The target is the crAss001_48 related protein from Pseudomonas, possibly a single domain of it: MRSKLADAAAPHPIAGDISHYPPHQQRVLIEYVELGDKLNKLNGFLETDLFKSLSAAEQERMTVQRGAMGDYHGVLADRIAAFGGEA

The starting antibody Fv, numbered sequentially along each chain: VH: QVQLQQSGPGLVKPSGTLSLTCAVSGASILRFSQWSWVRQSPGRGLEWIGGIDFTLLTNYSPSLKSRVTMSVDQPKNQFSLHLTSVTAADTAVYYCARGLTYFNYWGQGTLVTVSS VL: DIQLTQSPSSLSVSVGDRVTITCRASQAISKRLAWYQQKPGKAPKLLLYAASTLHSGVPSRFSGSGSGTDFTLTISSLQPEDFATYYCQHYDFLSFFGGGTKVEIK

The predicted pose of the binder on its target:
């Protein structure tokens, strides 16, 4: 949670280009990038022996979490595509 | 309209590096989108290799991740694929494609053969 | 990783036939599924996305349905230009394709 608030202020690789978009578009872009980074890390962790050593209940919870994050990321992607006028 | 034009050598020696470039016209490569490479070989069908998005973050297929890099040349409005340590199994038609999630624009395809 | 299984792998049909192709995901994927048409020597062409949304310029005889794990592509009355190979794609942060379904003239 704290990293999301700090990341909202932190630059991304092309962060300078987003400062001139409307505030709501900036929030969507930042969230998309942050969620993508978290998905990268989670996908990597799900393949580790450490993950496989967790309880079955925790493995299930993290798998469900991955699915929810993927769904949300896809919705954000759809919204971003509409910024450029492309469906 | 958006068009993707591929270039690069069609023959690569085993253990070498496959390198392809996709030139984008009709839109800026930093426009809100992702630029992907997809390959296809007889009997294996379509396989997404990875992509680089408008923030320059890369996302690679887990099976190819260790051998893949992608880059953007912003002045030339181009993006590129590099696949190292190739074998005959990497012989395929390679496509560049545009889309954050699904691909609505595709390049013309480049047959790359890995052979001595 | 998510696997997509298309069936049948091929089918022989006549112009005017109703064609149904299935794509089954190894786990639930909501509606994040696209369909592509590919003709020999050409790049794939997007037909549908979000399981059932028709891409611009695609004829209305193409339709899609499904959610979760089981998805279908239907061609209500096959036309001569519809003989092709069809692929499903699950799009998430990663992207996965089905093995394809070849639709051939009988």
């Amino acid at each position: 949670m704290r990293s999301k608030l700090a990341d909202a202020a932190a630059p991304h690789p092309i962060a300078g280009d987003i400062s001139h978009y409307p505030p709501h578009q900036q929030r969507v872009l930042i969230e998309y990038v942050e969620l993508g980074d978290k998905l990268n890390k989670l996908n990597g962790f799900l393949e580790t022996d450490l993950f496989k050593s967790l309880s079955a209940a925790e493995q299930e919870r993290m798998t469900v979490q991955r699915g929810a994050m993927g769904d949300y990321h896809g919705v954000l992607a759809d919204r971003i595509a509409a910024f450029g006028g492309e469906a | 309209q958006v068009q993707l034009q591929q270039s690069g050598p069609g023959l690569v020696k085993p253990s070498g590096t496959l390198s392809l470039t996709c030139a984008v016209s009709g839109a800026s490569i930093l426009r809100f989108s992702q630029w992907s490479w997809v390959r296809q070989s007889p009997g294996r069908g379509l396989e997404w290799i990875g992509g680089i998005d408008f923030t320059l973050l890369t996302n690679y297929s887990p099976s190819l991740k260790s051998r893949v890099t992608m880059s953007v040349d912003q002045p030339k409005n181009q993006f590129s694929l590099h696949l190292t340590s190739v074998t005959a199994a990497d012989t395929a038609v390679y496509y560049c494609a545009r889309g954050l999630t699904y691909f609505n624009y595709w390049g013309q395809g480049t047959l790359v053969t890995v052979s001595s | 990783d998510i696997q997509l299984t298309q069936s049948p792998s091929s089918l022989s049909v006549s112009v005017g036939d109703r064609v149904t192709i299935t794509c089954r995901a190894s786990q639930a994927i909501s509606k994040r599924l696209a369909w592509y048409q590919q003709k020999p020597g050409k790049a794939p062409k997007l037909l549908l996305y979000a399981a059932s949304t028709l891409h611009s310029g695609v004829p209305s005889r193409f339709s899609g349905s499904g959610s979760g794990t089981d998805f279908t592509l239907t061609i209500s009355s096959l036309q001569p230009e519809d003989f092709a190979t069809y692929y499903c794609q699950h799009y998430d942060f990663l992207s996965f394709f089905g093995g394809g379904t070849k639709v051939e003239i009988k």

All structures here are computed, so every effect on binding is a prediction rather than a measurement.

## Trial 1: heavy-chain 101

Heavy-chain p.Thr101Asn replaces a CDR-H3 threonine that only grazes target Ala77 and Asp78. Think of this edit as a predicted upgrade to binding. The asparagine hydrogen-bonds to target Asp78 and the Gly74 backbone, probably because its amide reaches further than threonine's hydroxyl. This variant becomes the baseline, the design on which further edits are made and judged.

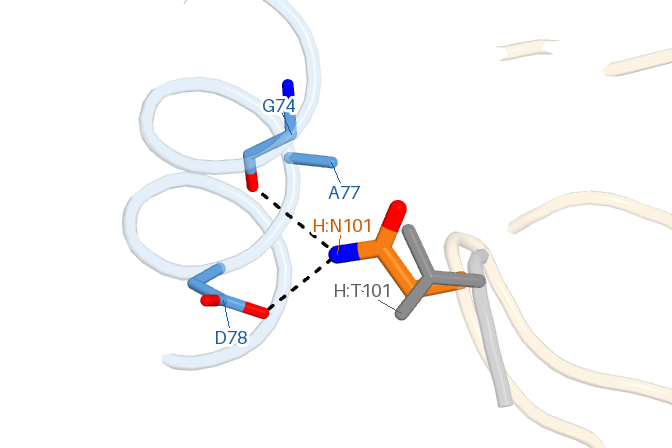
Heavy-chain p.Thr101Asn, old side chain gray and new orange, with target Gly74, Ala77 and Asp78 in blue. Each close-up shows one of several predicted models, with close polar atoms joined by dashes; the text counts only contacts that most of the models share.

## Trial 2: heavy-chain 30 and 57

Heavy-chain p.Leu30Val changes a CDR-H1 residue without lasting target contact, and heavy-chain p.Leu57Pro changes a CDR-H2 residue resting on target Gly36. Following these edits, the modelled complex is less stable. The binder shifts, the proline merely brushes target Asn40, and neighbouring heavy-chain Thr58 loses its backbone hydrogen bond to that residue. Proline may distort the loop, though its effect is not isolated. The baseline stands.

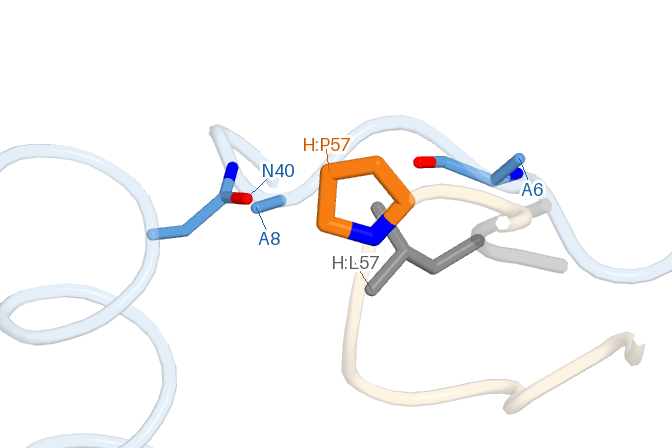
Heavy-chain p.Leu57Pro with target Ala6, Ala8 and Asn40, the old binder overlaid on the new pose.

## Trial 3: heavy-chain 56, light-chain 92

Heavy-chain p.Leu56Gly removes a CDR-H2 side chain that skims target Arg2. Light-chain p.Asp92Asn neutralizes a CDR-L3 aspartate that salt-bridges target Arg66 and touches Gly70, but lies near the negative Asp71. Note that the pair greatly improves predicted affinity.

The asparagine hydrogen-bonds to target Arg66, Asp71 and the Gly67 backbone, while the glycine lightly meets target His12 and Ile14. Exchanging charge repulsion for hydrogen bonds plausibly helps, but either edit could contribute. Both enter the baseline.

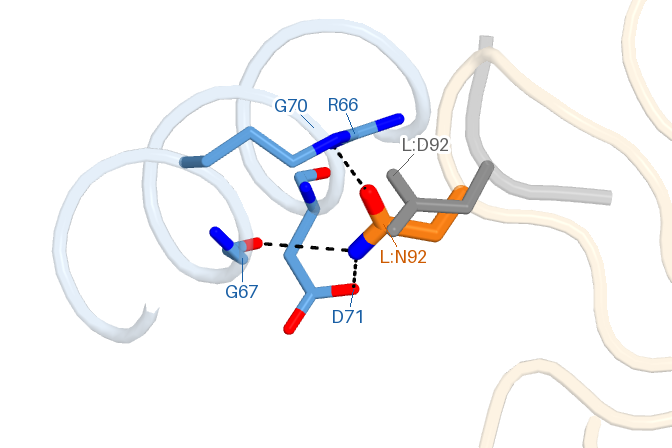
Light-chain p.Asp92Asn with target Arg66, Gly67, Gly70 and Asp71.

## Trial 4: heavy-chain 32, light-chain 94

Heavy-chain p.Phe32Asp replaces a CDR-H1 ring nestled among target Tyr21, Leu29, Ile80 and Phe83. Light-chain p.Leu94Gly removes a CDR-L3 side chain lying against target Arg66. This variant loses much of its predicted affinity. In a shifted pose, the aspartate offers just a hydrogen bond to target Tyr21, and the glycine has no stable partner. A charge is probably a poor substitute for a ring on this hydrophobic patch. Neither edit is kept.

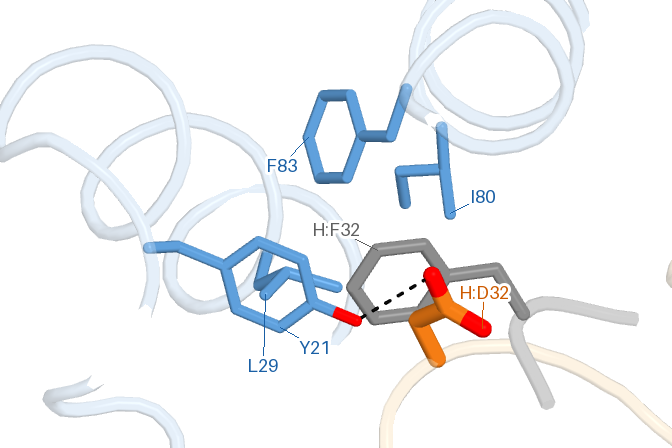
Heavy-chain p.Phe32Asp with target Tyr21, Leu29, Ile80 and Phe83.

## Trial 5: heavy-chain 32, light-chain 93

Heavy-chain p.Phe32Tyr adds a hydroxyl to that same ring, while light-chain p.Phe93Lys replaces a CDR-L3 ring contacting target Gly36, Leu39, Asn40 and His73. With both applied, binding is expected to be sharply reduced. No reliable pose emerges, so new contacts cannot be described. Lysine may suit the ring's site poorly, or the hydroxyl may crowd its neighbours. The baseline is unchanged.

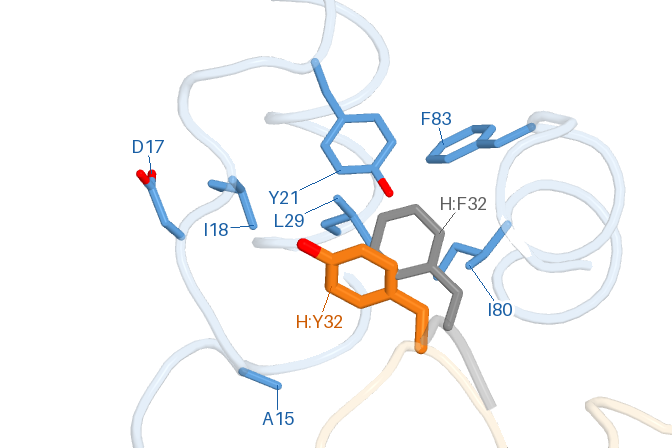
Heavy-chain p.Phe32Tyr with target residues including Tyr21, Leu29, Ile80 and Phe83.

## Trial 6: heavy-chain 53, light-chain 94

Heavy-chain p.Asp53Ile replaces a CDR-H2 aspartate that touches and hydrogen-bonds to target Tyr32. Light-chain p.Leu94Thr replaces the leucine against target Arg66. Think of the pair as roughly neutral for predicted binding. The isoleucine only grazes target Val33, the threonine hydrogen-bonds to target Arg66, and the binder repositions. Gains and losses may cancel. Neither edit is carried forward.

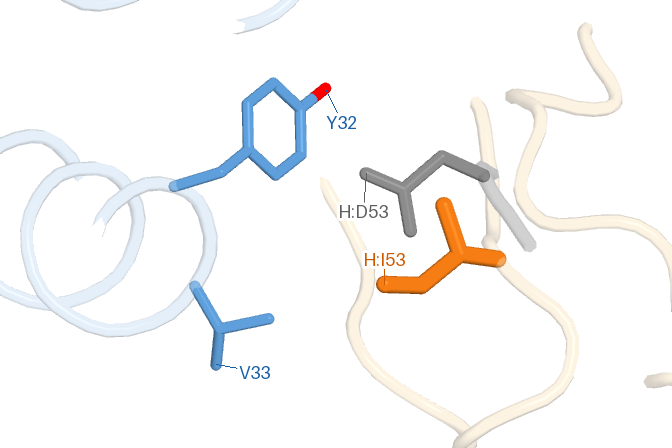
Heavy-chain p.Asp53Ile with target Tyr32 and Val33.

## Trial 7: heavy-chain 34 and 100

Heavy-chain p.Gln34Lys changes a CDR-H1 residue with no consistent target contact. Heavy-chain p.Leu100Tyr enlarges a CDR-H3 residue lying on target Ala77, Ile80 and Ala81. Following these edits, the complex is predicted to be more stable.

The tyrosine keeps those contacts and also reaches target Tyr32, which the lysine just brushes. Heavy-chain Thr55 gains packing with target Ile14 and a backbone-to-backbone hydrogen bond with target Ala15. The larger ring may help by bridging helical surfaces, although the lysine's share is unknown. Both edits join the baseline.

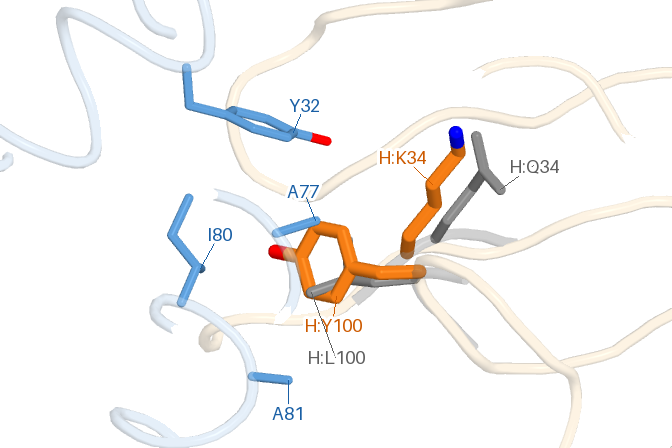
Heavy-chain p.Leu100Tyr and p.Gln34Lys with target Tyr32, Ala77, Ile80 and Ala81.

## Trial 8: heavy-chain 53 and 101

Heavy-chain p.Asp53Tyr and p.Asn101Trp replace two hydrogen-bonding residues, the first paired with target Tyr32 and the second with target Gly74 and Asp78. Note that these edits severely weaken computed affinity. The binder cannot be placed with confidence. Bulky rings may not fit where small polar groups sit, and both edits are dropped.

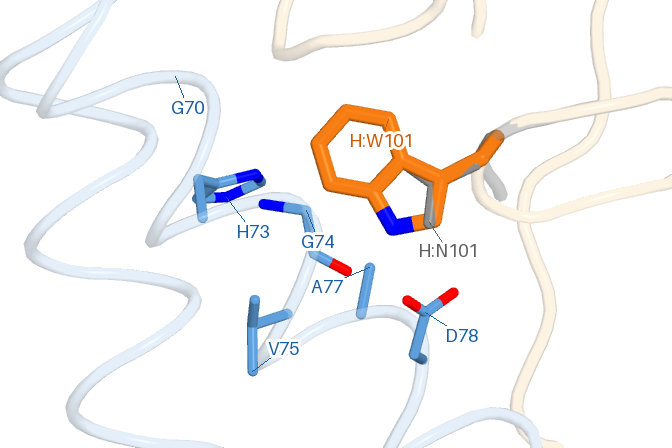
Heavy-chain p.Asn101Trp overlaid on the baseline pose, near target Gly74, Ala77 and Asp78.

## Trial 9: heavy-chain 100, light-chain 92

Heavy-chain p.Tyr100Leu and light-chain p.Asn92Asp restore two starting residues. The outgoing tyrosine spans target Tyr32, Ala77, Ile80 and Ala81, and the asparagine hydrogen-bonds to target Gly67 and Asp71. This variant loses a great deal of predicted affinity. The leucine misses target Tyr32, and the aspartate gives up both bonds while recovering its salt bridge to target Arg66. At least one outgoing residue therefore seems important, and the baseline retains both.

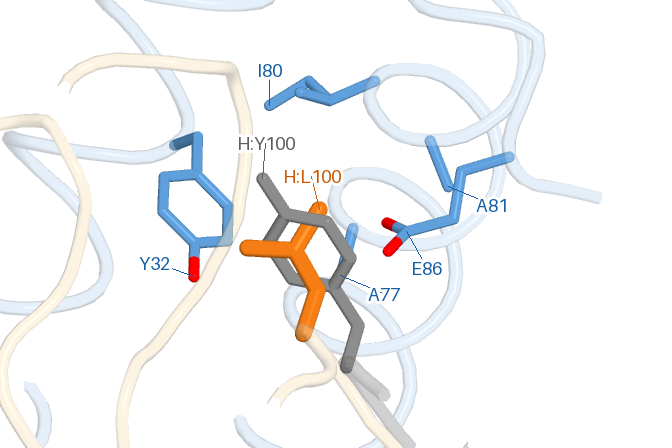
Heavy-chain p.Tyr100Leu with target Tyr32, Ala77, Ile80 and Ala81.

## Trial 10: heavy-chain 59 and 101

Heavy-chain p.Asn59Thr alters a CDR-H2 residue in faint contact with target Asn40, and heavy-chain p.Asn101Val removes the amide bonded to target Gly74 and Asp78. With these applied, modelled binding is greatly reduced. There is no dependable pose to inspect, but valine's side chain cannot hydrogen-bond, which offers a possible cause. The baseline stays.

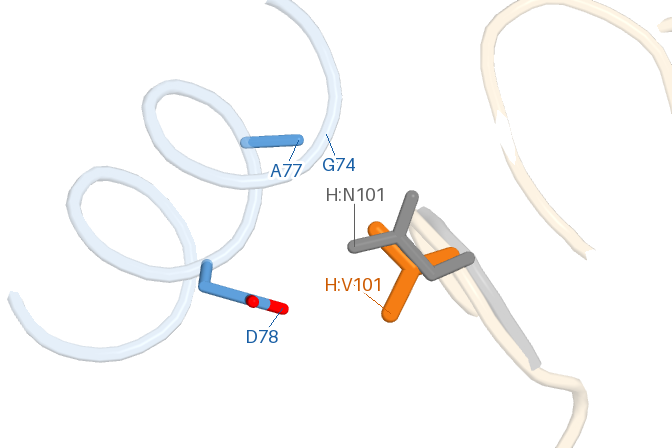
Heavy-chain p.Asn101Val overlaid on the baseline pose, with target Gly74, Ala77 and Asp78.

## Trial 11: heavy-chain 53, light-chain 93

Heavy-chain p.Asp53Ser shortens a partner of target Tyr32, and light-chain p.Phe93Asp replaces the ring against target Gly36, Leu39, Asn40 and His73. Think of this pair as a major predicted downgrade to binding. The pose is uncertain, as in trial 5, which also removes this ring. That suggests the ring matters, though neither trial tests it alone. Both edits are discarded.

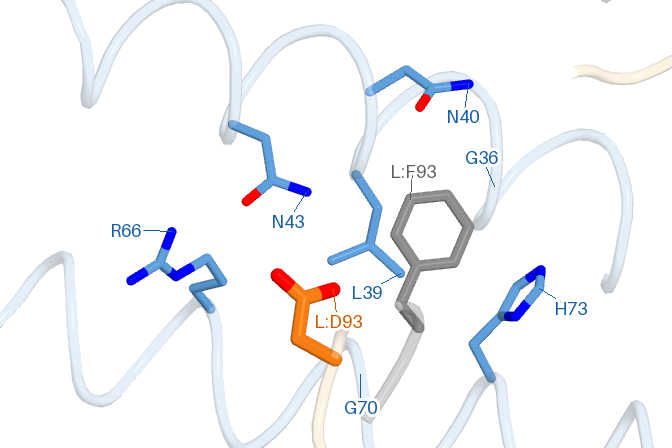
Light-chain p.Phe93Asp overlaid on the baseline pose, near target Gly36, Leu39, Asn40 and His73.

## Trial 12: heavy-chain 32 and 100

Heavy-chain p.Phe32Gly removes the ring now touching target Tyr21, Ile80, Phe83 and Gly84. Heavy-chain p.Tyr100Val shrinks the residue covering target Tyr32, Ala77, Ile80 and Ala81. Following these edits, the computed complex is far less stable. The glycine scarcely reaches target Ala81, and the valine holds only target Ala77. Lost hydrophobic packing is the likely cost, and the baseline keeps its rings.

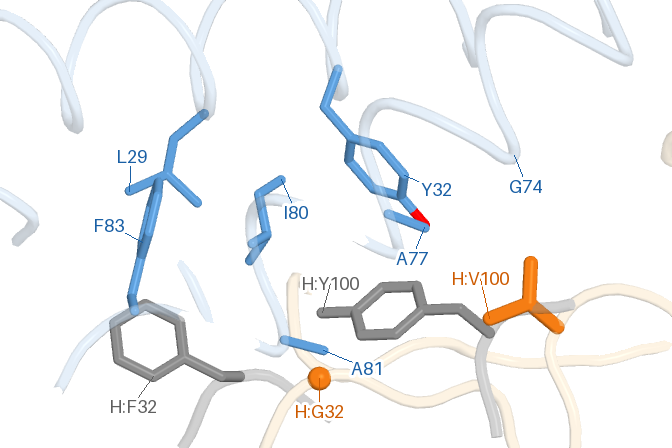
Heavy-chain p.Phe32Gly and p.Tyr100Val near target Tyr32, Ala77, Ile80, Ala81 and Phe83.

## Trial 13: heavy-chain 57

Heavy-chain p.Leu57Ile reshapes a side chain resting on target Tyr32 and Gly36. Note that this edit weakens predicted affinity. The isoleucine contacts target Val33 instead, and heavy-chain Thr55 loses its hold on target Ile14 and Ala15. The two residues are isomers, so shape is the probable cause: branching nearer the backbone may change how the loop sits. Leucine stays.

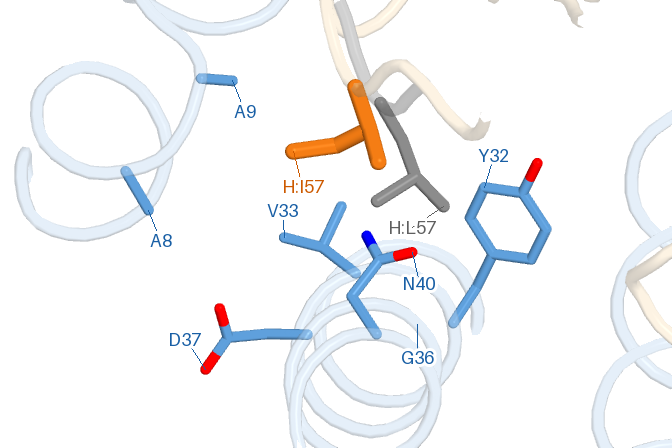
Heavy-chain p.Leu57Ile near target Tyr32, Val33 and Gly36.

## Trial 14: heavy-chain 57 and 101

Heavy-chain p.Leu57Arg and p.Asn101Asp put charges in place of the leucine on target Tyr32 and Gly36 and the amide bonded to target Gly74 and Asp78. This variant suffers a large loss of predicted affinity. The arginine lies against target Asp37, while the aspartate forfeits both hydrogen bonds and sits near target Asp78. Altered packing and repulsion could each contribute. Neither edit is adopted.

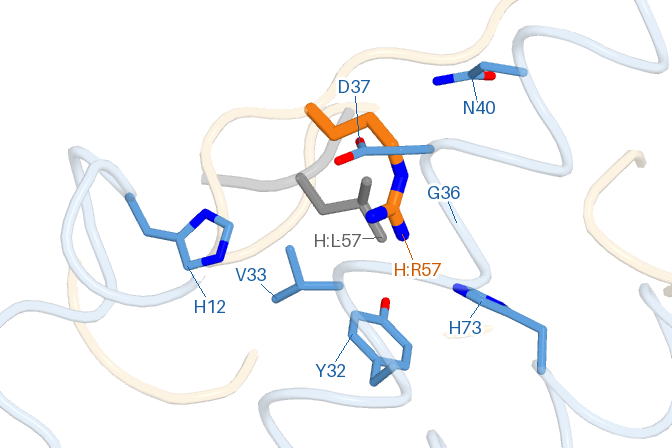
Heavy-chain p.Leu57Arg near target Tyr32, Gly36 and Asp37.

## Trial 15: heavy-chain 101

Heavy-chain p.Asn101Asp now comes alone, changing the partner of target Gly74 and Asp78. With it applied, binding is predicted to be strongly reduced. Both hydrogen bonds disappear, and heavy-chain Phe32 and Tyr100 lose some packing. Aspartate matches asparagine in size, so the likely causes are its lack of a side-chain hydrogen-bond donor and its negative charge beside target Asp78. The baseline holds.

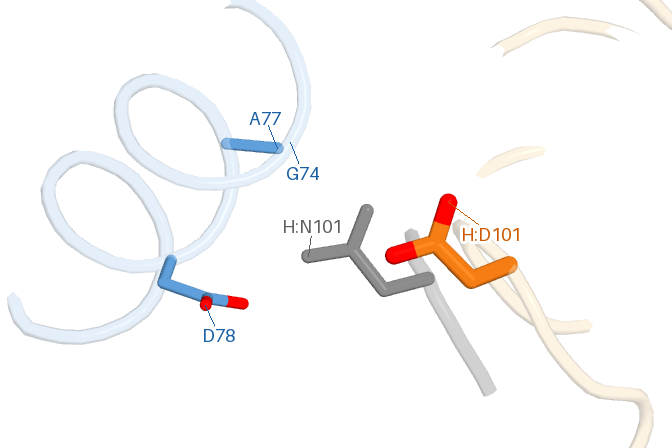
Heavy-chain p.Asn101Asp with target Gly74, Ala77 and Asp78.

## What the predictions favor

The best design is that of trial 7, predicted to bind far better than the start. It carries heavy-chain p.Gln34Lys, p.Leu56Gly, p.Leu100Tyr and p.Thr101Asn, plus light-chain p.Asp92Asn.

Its sequence: VH: QVQLQQSGPGLVKPSGTLSLTCAVSGASILRFSKWSWVRQSPGRGLEWIGGIDFTGLTNYSPSLKSRVTMSVDQPKNQFSLHLTSVTAADTAVYYCARGYNYFNYWGQGTLVTVSS VL: DIQLTQSPSSLSVSVGDRVTITCRASQAISKRLAWYQQKPGKAPKLLLYAASTLHSGVPSRFSGSGSGTDFTLTISSLQPEDFATYYCQHYNFLSFFGGGTKVEIK

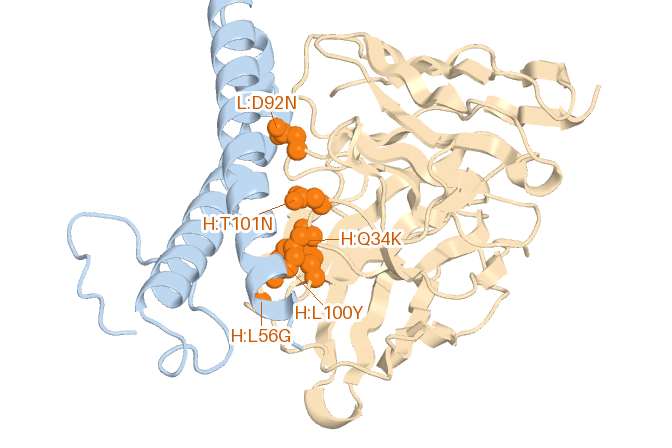
The final complex, with the target pale blue, the binder pale orange and side chains differing from the start as orange spheres.

The predictions favor three aromatic anchors: heavy-chain Phe32 on target Tyr21, Ile80 and Phe83; heavy-chain Tyr100 across target Tyr32, Ala77, Ile80 and Ala81; and light-chain Phe93 against target Gly36, Leu39, Asn40 and His73. Support for these comes from paired edits. A single edit shows leucine preferred over isoleucine at heavy-chain 57.

Beside the target's aspartates, they favor neutral amides that donate hydrogen bonds: heavy-chain Asn101 for target Asp78 and, less certainly, light-chain Asn92 for target Asp71. They argue against negative charge at these two positions, against shrinking or charging the aromatic anchors, and, more tentatively, against hydrophobic side chains at heavy-chain 101 and proline or arginine at heavy-chain 57.